# Fitting a nanobody to an Aspergillus peptidylprolyl isomerase

The site on this Aspergillus peptidylprolyl isomerase posed a mixed chemical problem. Its strands and loops set greasy side chains, which favor burial, beside polar and charged groups, which need partners once water is displaced. A nanobody had to accommodate both. Every structure and binding outcome described here was computed, not measured.

Target: MGLERKVLSSGNGVDFPTSQDKVTVRYTLGLYDSSKADNNFMGDVIMASYGPPQTIPLEPGSNIRGFLEGVPQMSLGEHAILTFTPDMGLGEQGVYRRDGPLVTMNIPAHTNYVLDIELLAINDKKA

Starting nanobody: QVQLQESGGGLVQAGGSLRLSCAASGNTSRIIIMGWYRQAPGKEREFVAAIFILGQTYYADSVKGRFTISRDNAKNTVYLQMNSLKPEDTAVYYCASDNYDYWGQGTQVTVSS

The two are predicted to dock like this:
Amino acid sequence: MGLERKVLSSGNGVDFPTSQDKVTVRYTLGLYDSSKADNNFMGDVIMASYGPPQTIPLEPGSNIRGFLEGVPQMSLGEHAILTFTPDMGLGEQGVYRRDGPLVTMNIPAHTNYVLDIELLAINDKKA
Amino acid sequence: QVQLQESGGGLVQAGGSLRLSCAASGNTSRIIIMGWYRQAPGKEREFVAAIFILGQTYYADSVKGRFTISRDNAKNTVYLQMNSLKPEDTAVYYCASDNYDYWGQGTQVTVSS
């Protein structure tokens, strides 16, 4: 399966975002690591919201598929782990090393992703 | 195959502002990081700012508080708002995609005193 969702803390079970909404989230995105079972298989961190929550639209084509297909399954207030295949994330080819102060890691090809995410608002409706 | 096209460069007086745009075309579904680099004559190319597909931003210390990077993922376009410009900001500004090592042709920014 390309996308799996593990609920860590239930949301309200009634308000689900759609592709027409924007969501406010707190998140950490990392590489799947089979040795990290006690951390929901979150390995090396690729990016995170860091501090204030981020407001992100859900319209098709606006983001990686794991986010766009996974978040509508969450209800307002939910905290979940989304695990998804490379085609739903950063792609099969990986991300190569770059020049610059921010990019010193290589994201390997063919690696699954783990997204730890809290759904804090749908548009103006807060959890 | 990603093509990057910068626009918005030009001549501006010190203290002024410019907004650069970088439009991406081709197979853009894999563009995770977009950013700006700059190169002044006789100097090495240096990092300016980057933005990730999920919205996280990073800035070189020399531009923090003056430059703002933003991204419209639906349009596959990245913007660099440059405020409080100084003569030291004069350079060719390059848009780059870190996923595929793609670079634009550059746009000249010249800040006069």

Numbering runs sequentially along each chain, without an antibody scheme. Every swap was in the binder, and each mutant was built on, and compared with, the running best.

## I53G

Binder Ile53, in the CDR2 loop, lay against target Asn63 and hydrogen-bonded to it through its backbone. As a variant of the starting design, I53G was predicted to be a weaker binder. No reliable pose emerged. Glycine keeps the backbone groups, so the likely costs were lost packing and a floppier loop.

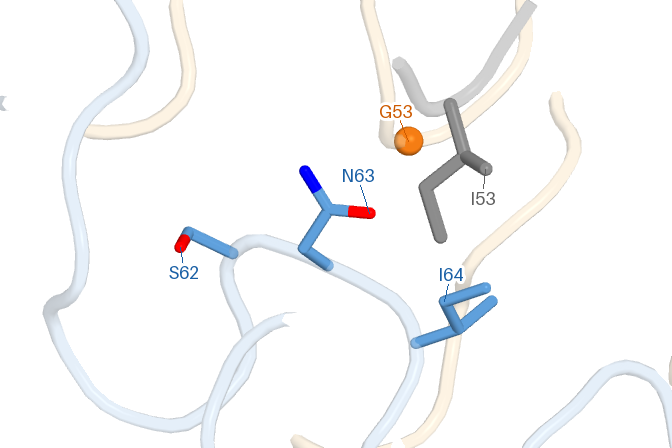
I53G near target Ser62, Asn63 and Ile64, with the old side chain gray, the new one orange and target residues blue. Dashes in these pictures mark polar contacts in a single prediction; the text follows the consensus of the predictions, so the two can differ.

## G55Y

Binder Gly55, also in CDR2, only grazed target Gln54. The predictions classed G55Y as strongly affinity-enhancing, making it the running best. Tyr55 packed on target Ile56 and Pro57, while binder Gln56 gained contact with target Met47. The ring probably covered nonpolar surface that glycine had left bare.

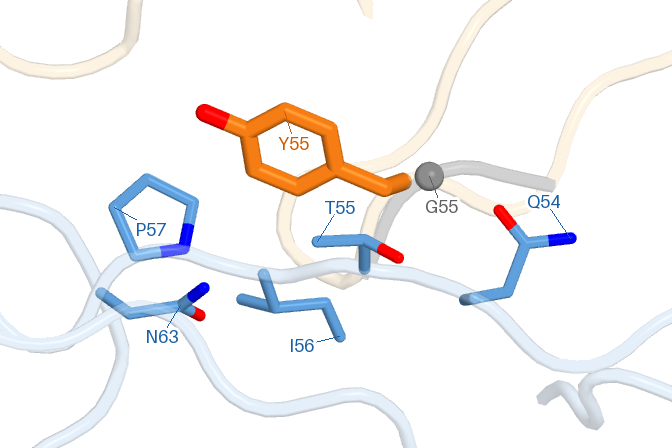
G55Y near target Gln54, Ile56 and Pro57.

## I32W/I53N

Binder Ile32, in CDR1, touched target Leu90, and Ile53 met target Asn63 and Ile64. The modelled outcome of I32W/I53N was a large loss of binding. The mutant could not be placed with confidence. Tryptophan's bulk, asparagine's polarity or both may have disrupted the packing.

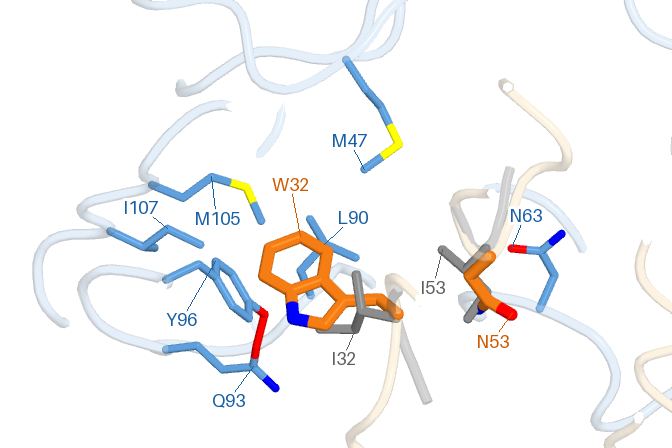
I32W/I53N laid onto the earlier pose, near target Asn63 and Leu90.

## L54H

Binder Leu54 nestled among target Tyr27, Met47 and Phe67, with its backbone hydrogen-bonded to Tyr27. L54H was predicted to bind far more weakly than the running best. It gave no dependable pose. A flat, polar ring plausibly suited this greasy pocket less well than leucine's branched hydrocarbon.

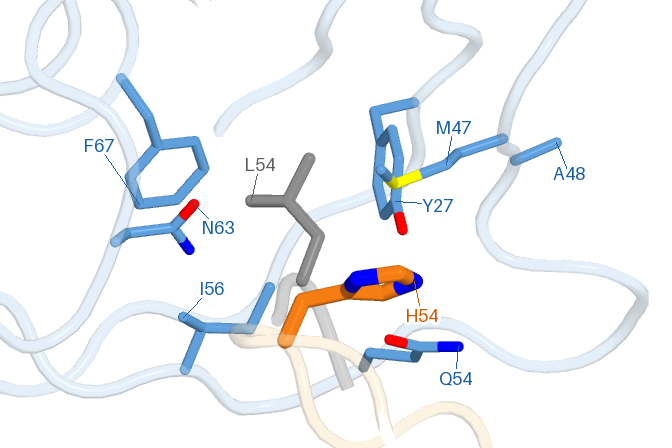
L54H among target Tyr27, Met47 and Phe67.

## I33V/Q56S

Binder Ile33 had no steady contact, while Gln56 touched target Met47, Ala48 and Tyr50 and hydrogen-bonded to the Ala48 backbone. The pair was computed to be affinity-enhancing and became the running best.

Val33 reached target Leu102, and Ser56 kept the Ala48 bond while adding one to target Tyr27. Binder Ile53 gained target Met47, although binder Tyr37 and Tyr58 lost contacts. Shorter side chains may have allowed closer seating, but neither swap was tested alone.

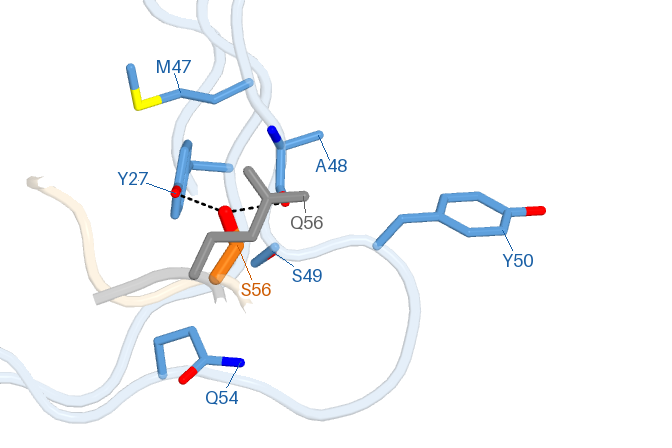
Q56S near target Tyr27, Ala48 and Tyr50.

## Y55G/D98S

Binder Tyr55 covered target Ile56 and Pro57, and Asp98, in CDR3, made a salt bridge and a backbone hydrogen bond with target Arg97. The predicted outcome was a steep loss of binding. Gly55 merely brushed the target, Ser98 lay against target Leu102, and binder Ile32 lost target Val95. Given the earlier effect of G55Y alone, removing the ring probably explained much of the drop.

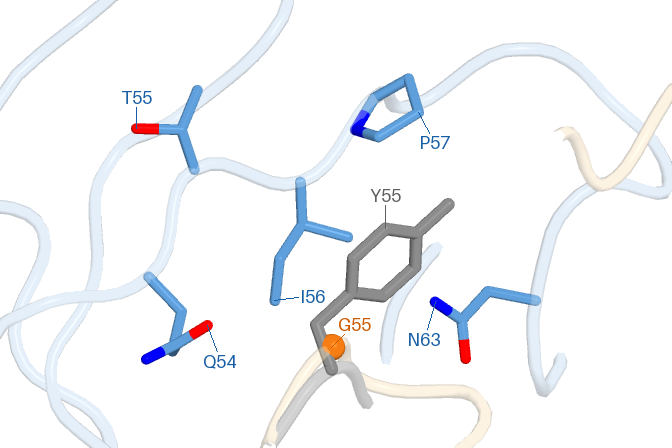
Y55G near target Gln54, Ile56 and Pro57.

## L54W

Binder Leu54 occupied the pocket lined by target Tyr27, Met47, Ile56 and Phe67. As a variant of the running best, L54W was expected to be a much weaker binder. No trustworthy pose was found. Tryptophan is hydrophobic too, so its size and rigid shape were the likelier problems.

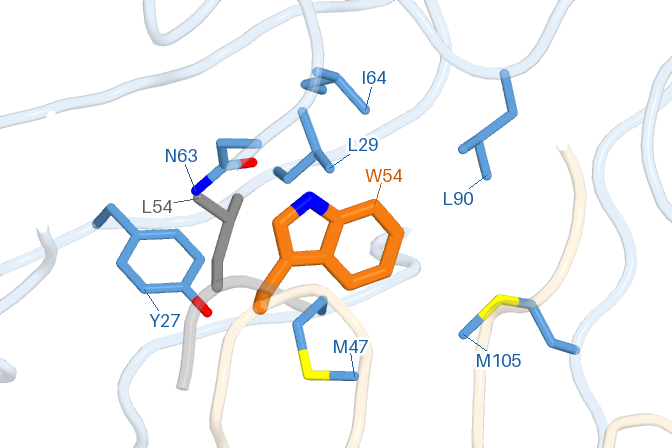
L54W near target Tyr27, Leu29 and Met47.

## L54Y/Y100E

Binder Leu54 sat in that same pocket, while Tyr100, in CDR3, rested on target Asp99, Gly100 and Pro101. This mutant's predicted classification was strongly affinity-reducing. Its placement was uncertain. Tyr54 may have fitted poorly, and Glu100 would have traded a packing ring for a negative charge near target Asp99, but the two effects could not be separated.

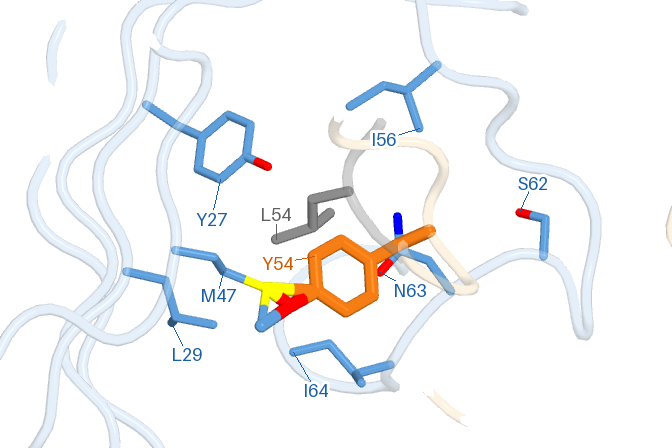
L54Y near target Tyr27, Met47 and Ile56.

## F52A/L54F

Binder Phe52 leaned on target Met47, which also lined the pocket around binder Leu54. The computed outcome of F52A/L54F was a large loss of binding.

Ala52 still touched target Met47. In a shifted pose, Phe54 kept leucine's packing partners and added target Asn63 and Ile64, but lacked the backbone bond to target Tyr27. A ring at 54 may have displaced the loop, though trimming Phe52 could also have contributed.

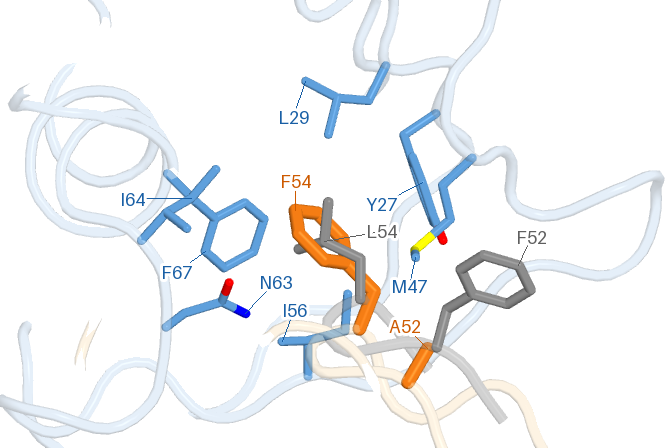
F52A/L54F near target Tyr27, Met47, Asn63 and Phe67.

## I53W/S97V

Binder Ile53 touched target Met47 and Asn63, whereas Ser97 skimmed target Pro101 and Leu102. The mutant was predicted to bind much more weakly than the running best.

Trp53 kept the backbone bond and spread across target Leu29, Met47, Ile64, Leu90 and Met105, while Val97 had no lasting contact. Binder Asp72 came near target Glu59, and these like charges may have repelled. The broader packing did not explain the loss, a reminder that more contact need not mean better fit.

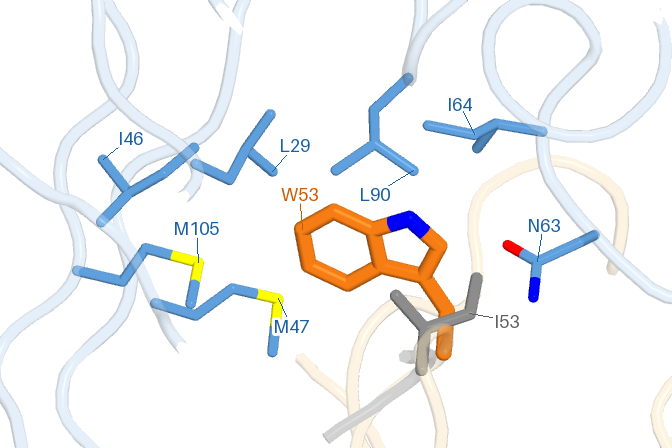
I53W near target Leu29, Met47, Ile64, Leu90 and Met105.

## I53E/S56Q

Binder Ile53 packed on target Met47 and Asn63, and Ser56 hydrogen-bonded to target Tyr27 and Ala48. The modelling classed I53E/S56Q as sharply affinity-reducing. No convincing pose resulted. Earlier designs had accommodated Gln56, so suspicion fell on placing a charge beside target Met47, although that swap was not isolated.

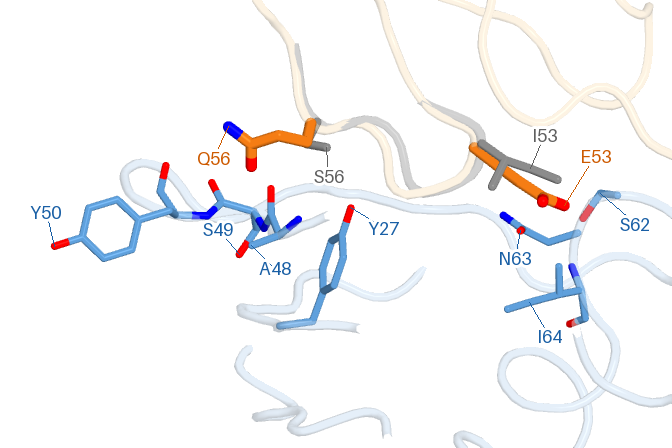
I53E/S56Q laid onto the earlier pose, near target Tyr27, Ala48 and Asn63.

## D98N

Binder Asp98 held its salt bridge and backbone bond to target Arg97. The predicted outcome of D98N was no real change in binding, and the running best stayed. Asn98 only grazed target Arg98, and binder Val33 lost target Leu102. However, binder Arg30 gained hydrogen bonds to the backbone of target Leu90, Gln93 and Gly94. Either these compensated or the salt bridge had been worth little.

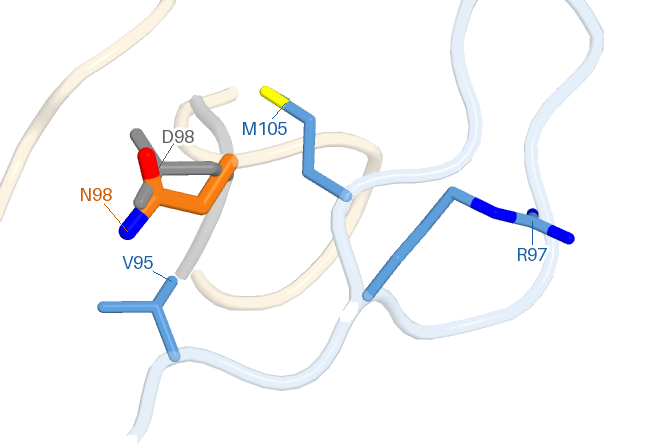
D98N near target Val95, Arg97 and Met105.

## S29R/N99Y

Neither binder Ser29, in CDR1, nor Asn99, in CDR3, touched the target consistently. S29R/N99Y was predicted to be a stronger binder and became the running best. Arg29 also lacked steady contact, but Tyr99 packed on target Arg97, as did binder Asp98. Aromatic rings pair well with arginine's flat, charged end, which made Tyr99 the likelier contributor.

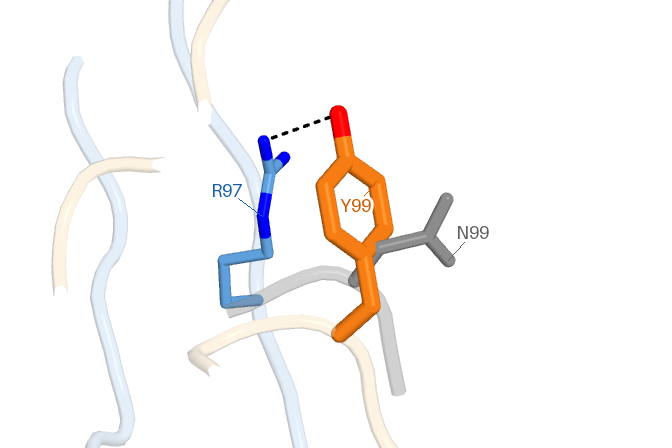
N99Y beside target Arg97.

## F52W/Y99W

Binder Phe52 rested on target Met47, and Tyr99 on target Arg97. The computed classification for this pair was affinity-reducing. Trp52 added target Met105, while Trp99 left Arg97 for target Val95, Val103 and Ile107. Binder Arg30 and Val33 lost packing, though other residues gained some. The larger rings may have rearranged the interface unfavorably.

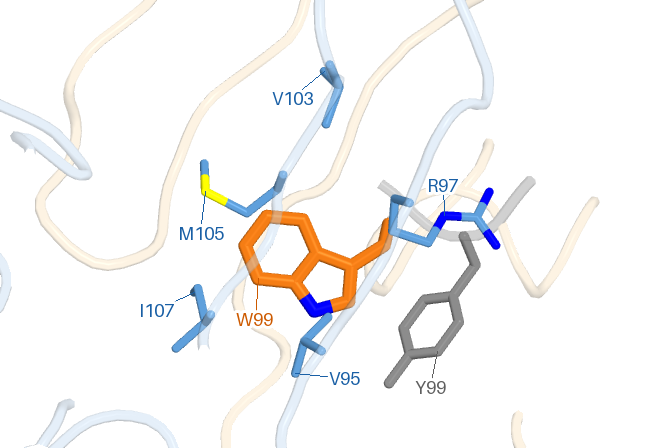
Y99W near target Val95, Arg97, Val103 and Ile107.

## S97G/Y99A

Binder Ser97 lightly touched target Pro101 and Leu102, while Tyr99 lay on target Arg97. The modelled outcome was a loss of binding. Gly97 made no steady contact, and Ala99 met target Tyr96 instead of Arg97. Binder Val33 lost its packing, and Tyr37 its bond to the target Pro101 backbone. Removing the ring, loosening CDR3 with glycine or both could have been responsible.

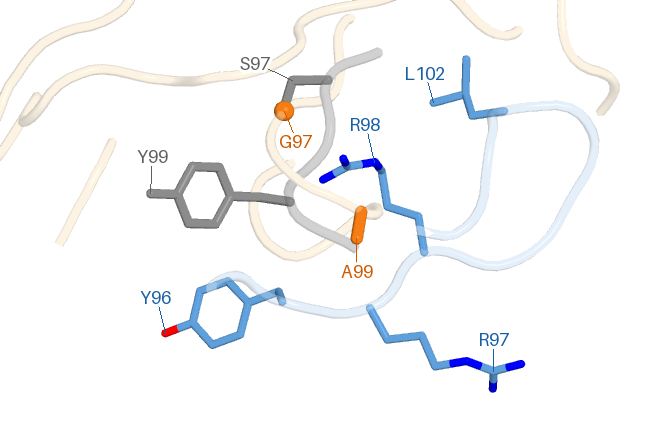
S97G/Y99A near target Tyr96, Arg97 and Leu102.

## D98S/Y99N

Binder Asp98 and Tyr99 both engaged target Arg97, the former through a salt bridge. D98S/Y99N was expected to bind more weakly than the running best. The pose moved, both new residues made only glancing contact around target Tyr96, and binder Arg30, Ile32 and Val33 lost contacts. Releasing target Arg97 probably unsettled CDR1 as well.

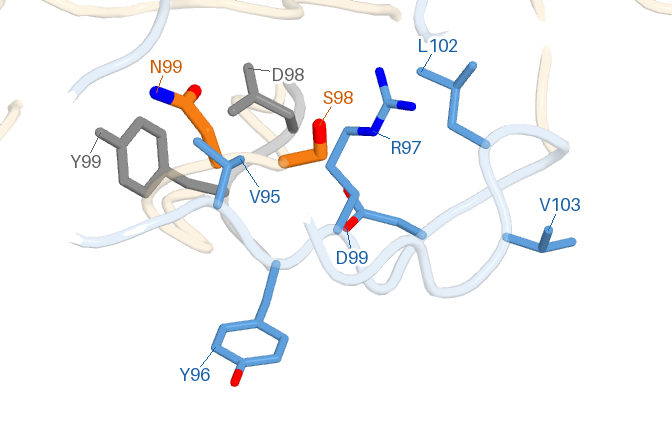
D98S/Y99N near target Val95, Tyr96 and Arg97.

## S97D/Y99R

Binder Ser97 sat at the fringe of target Pro101 and Leu102, with Tyr99 against target Arg97. The predictions classed this mutant as affinity-reducing. In an altered pose, Asp97 found no steady partner and Arg99 just brushed target Gln93, Gly94 and Val95. An arginine would tend to repel target Arg97, though the unpaired aspartate may also have hurt.

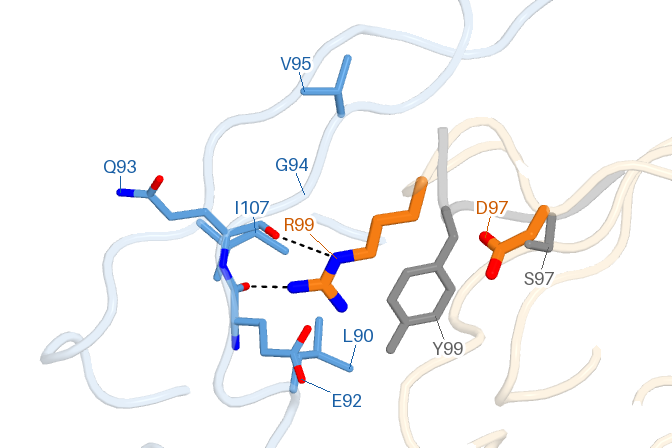
S97D/Y99R, with the old binder laid onto the new pose, near target Gln93, Gly94 and Val95.

## S56T/D101E

Binder Ser56 hydrogen-bonded to target Tyr27 and Ala48, while Asp101, in CDR3, had no stable contact. The computed outcome of S56T/D101E was a loss of binding.

Thr56 kept both bonds and added packing on target Ala48 and Tyr50, and Glu101 remained unengaged. Binder Val33 lost target Val103, and binder Ala96 lost target Pro101 and Leu102. Those losses may have mattered, but the contacts did not reveal which swap caused them.

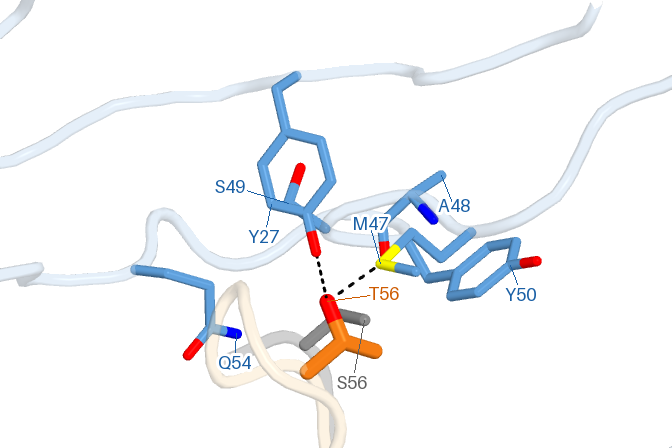
S56T near target Tyr27, Ala48 and Tyr50.

## Y99N

Binder Tyr99 packed against target Arg97. As a variant of the running best, Y99N was predicted to be a weaker binder. Asn99 made no steady contact, the pose shifted, and binder Arg30 and Val33 lost packing while Phe47 and Phe52 gained some. Because Arg29 stayed in place, this mutant isolated the benefit of Tyr99, probably its hold on target Arg97.

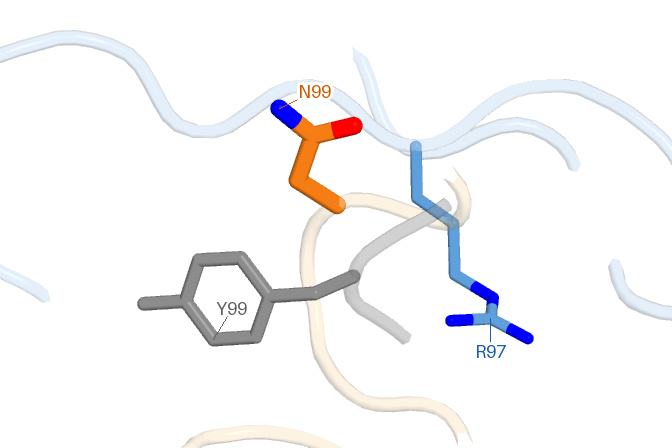
Y99N beside target Arg97.

## The overall best

The best design carried S29R/I33V/G55Y/Q56S/N99Y. It was predicted to bind far better than the start, with moderate confidence in the modelled interface.

Final nanobody: QVQLQESGGGLVQAGGSLRLSCAASGNTRRIIVMGWYRQAPGKEREFVAAIFILYSTYYADSVKGRFTISRDNAKNTVYLQMNSLKPEDTAVYYCASDYYDYWGQGTQVTVSS

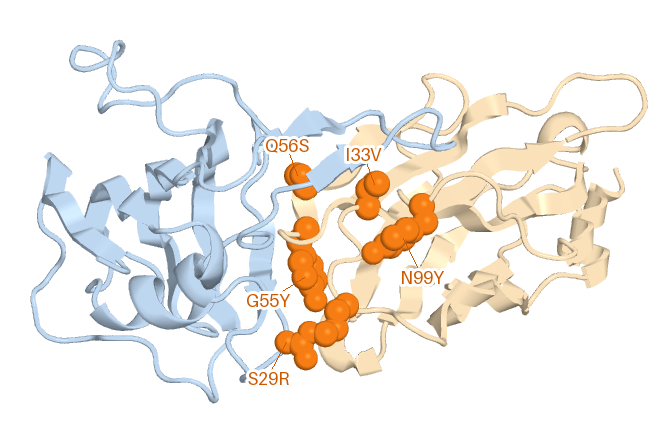
The final complex, with the target pale blue, the binder pale orange and side chains that differ from the start as orange spheres.

## What this target wants from a binder

The predictions favored an interface centered on CDR2. They preferred leucine at binder position 54, among target Tyr27, Met47, Ile56 and Phe67, and isoleucine at 53, against target Met47 and Asn63. Tyrosine at 55, over target Ile56 and Pro57, gave the clearest gain. Small, polar serine at 56 bonded to target Tyr27 and Ala48, though its gain was shared with Val33.

Elsewhere, the predictions favored binder Tyr99 against target Arg97, while the charge at binder position 98 looked dispensable in the one background where it was tested alone. Binder Ile32, Val33, Tyr37 and Tyr100 supplied packing along the target stretch from Leu90 to Met105, but their individual worth was not established, nor was that of Arg29.

The predictions argued against rings at binder position 54, glycine at 53 or 55, and replacing Tyr99. Mutants with polar, charged or bulky residues at 53 also fared poorly, although each carried a second swap. Overall, the models favored side chains that matched their patch of the target in shape and left neighboring contacts intact.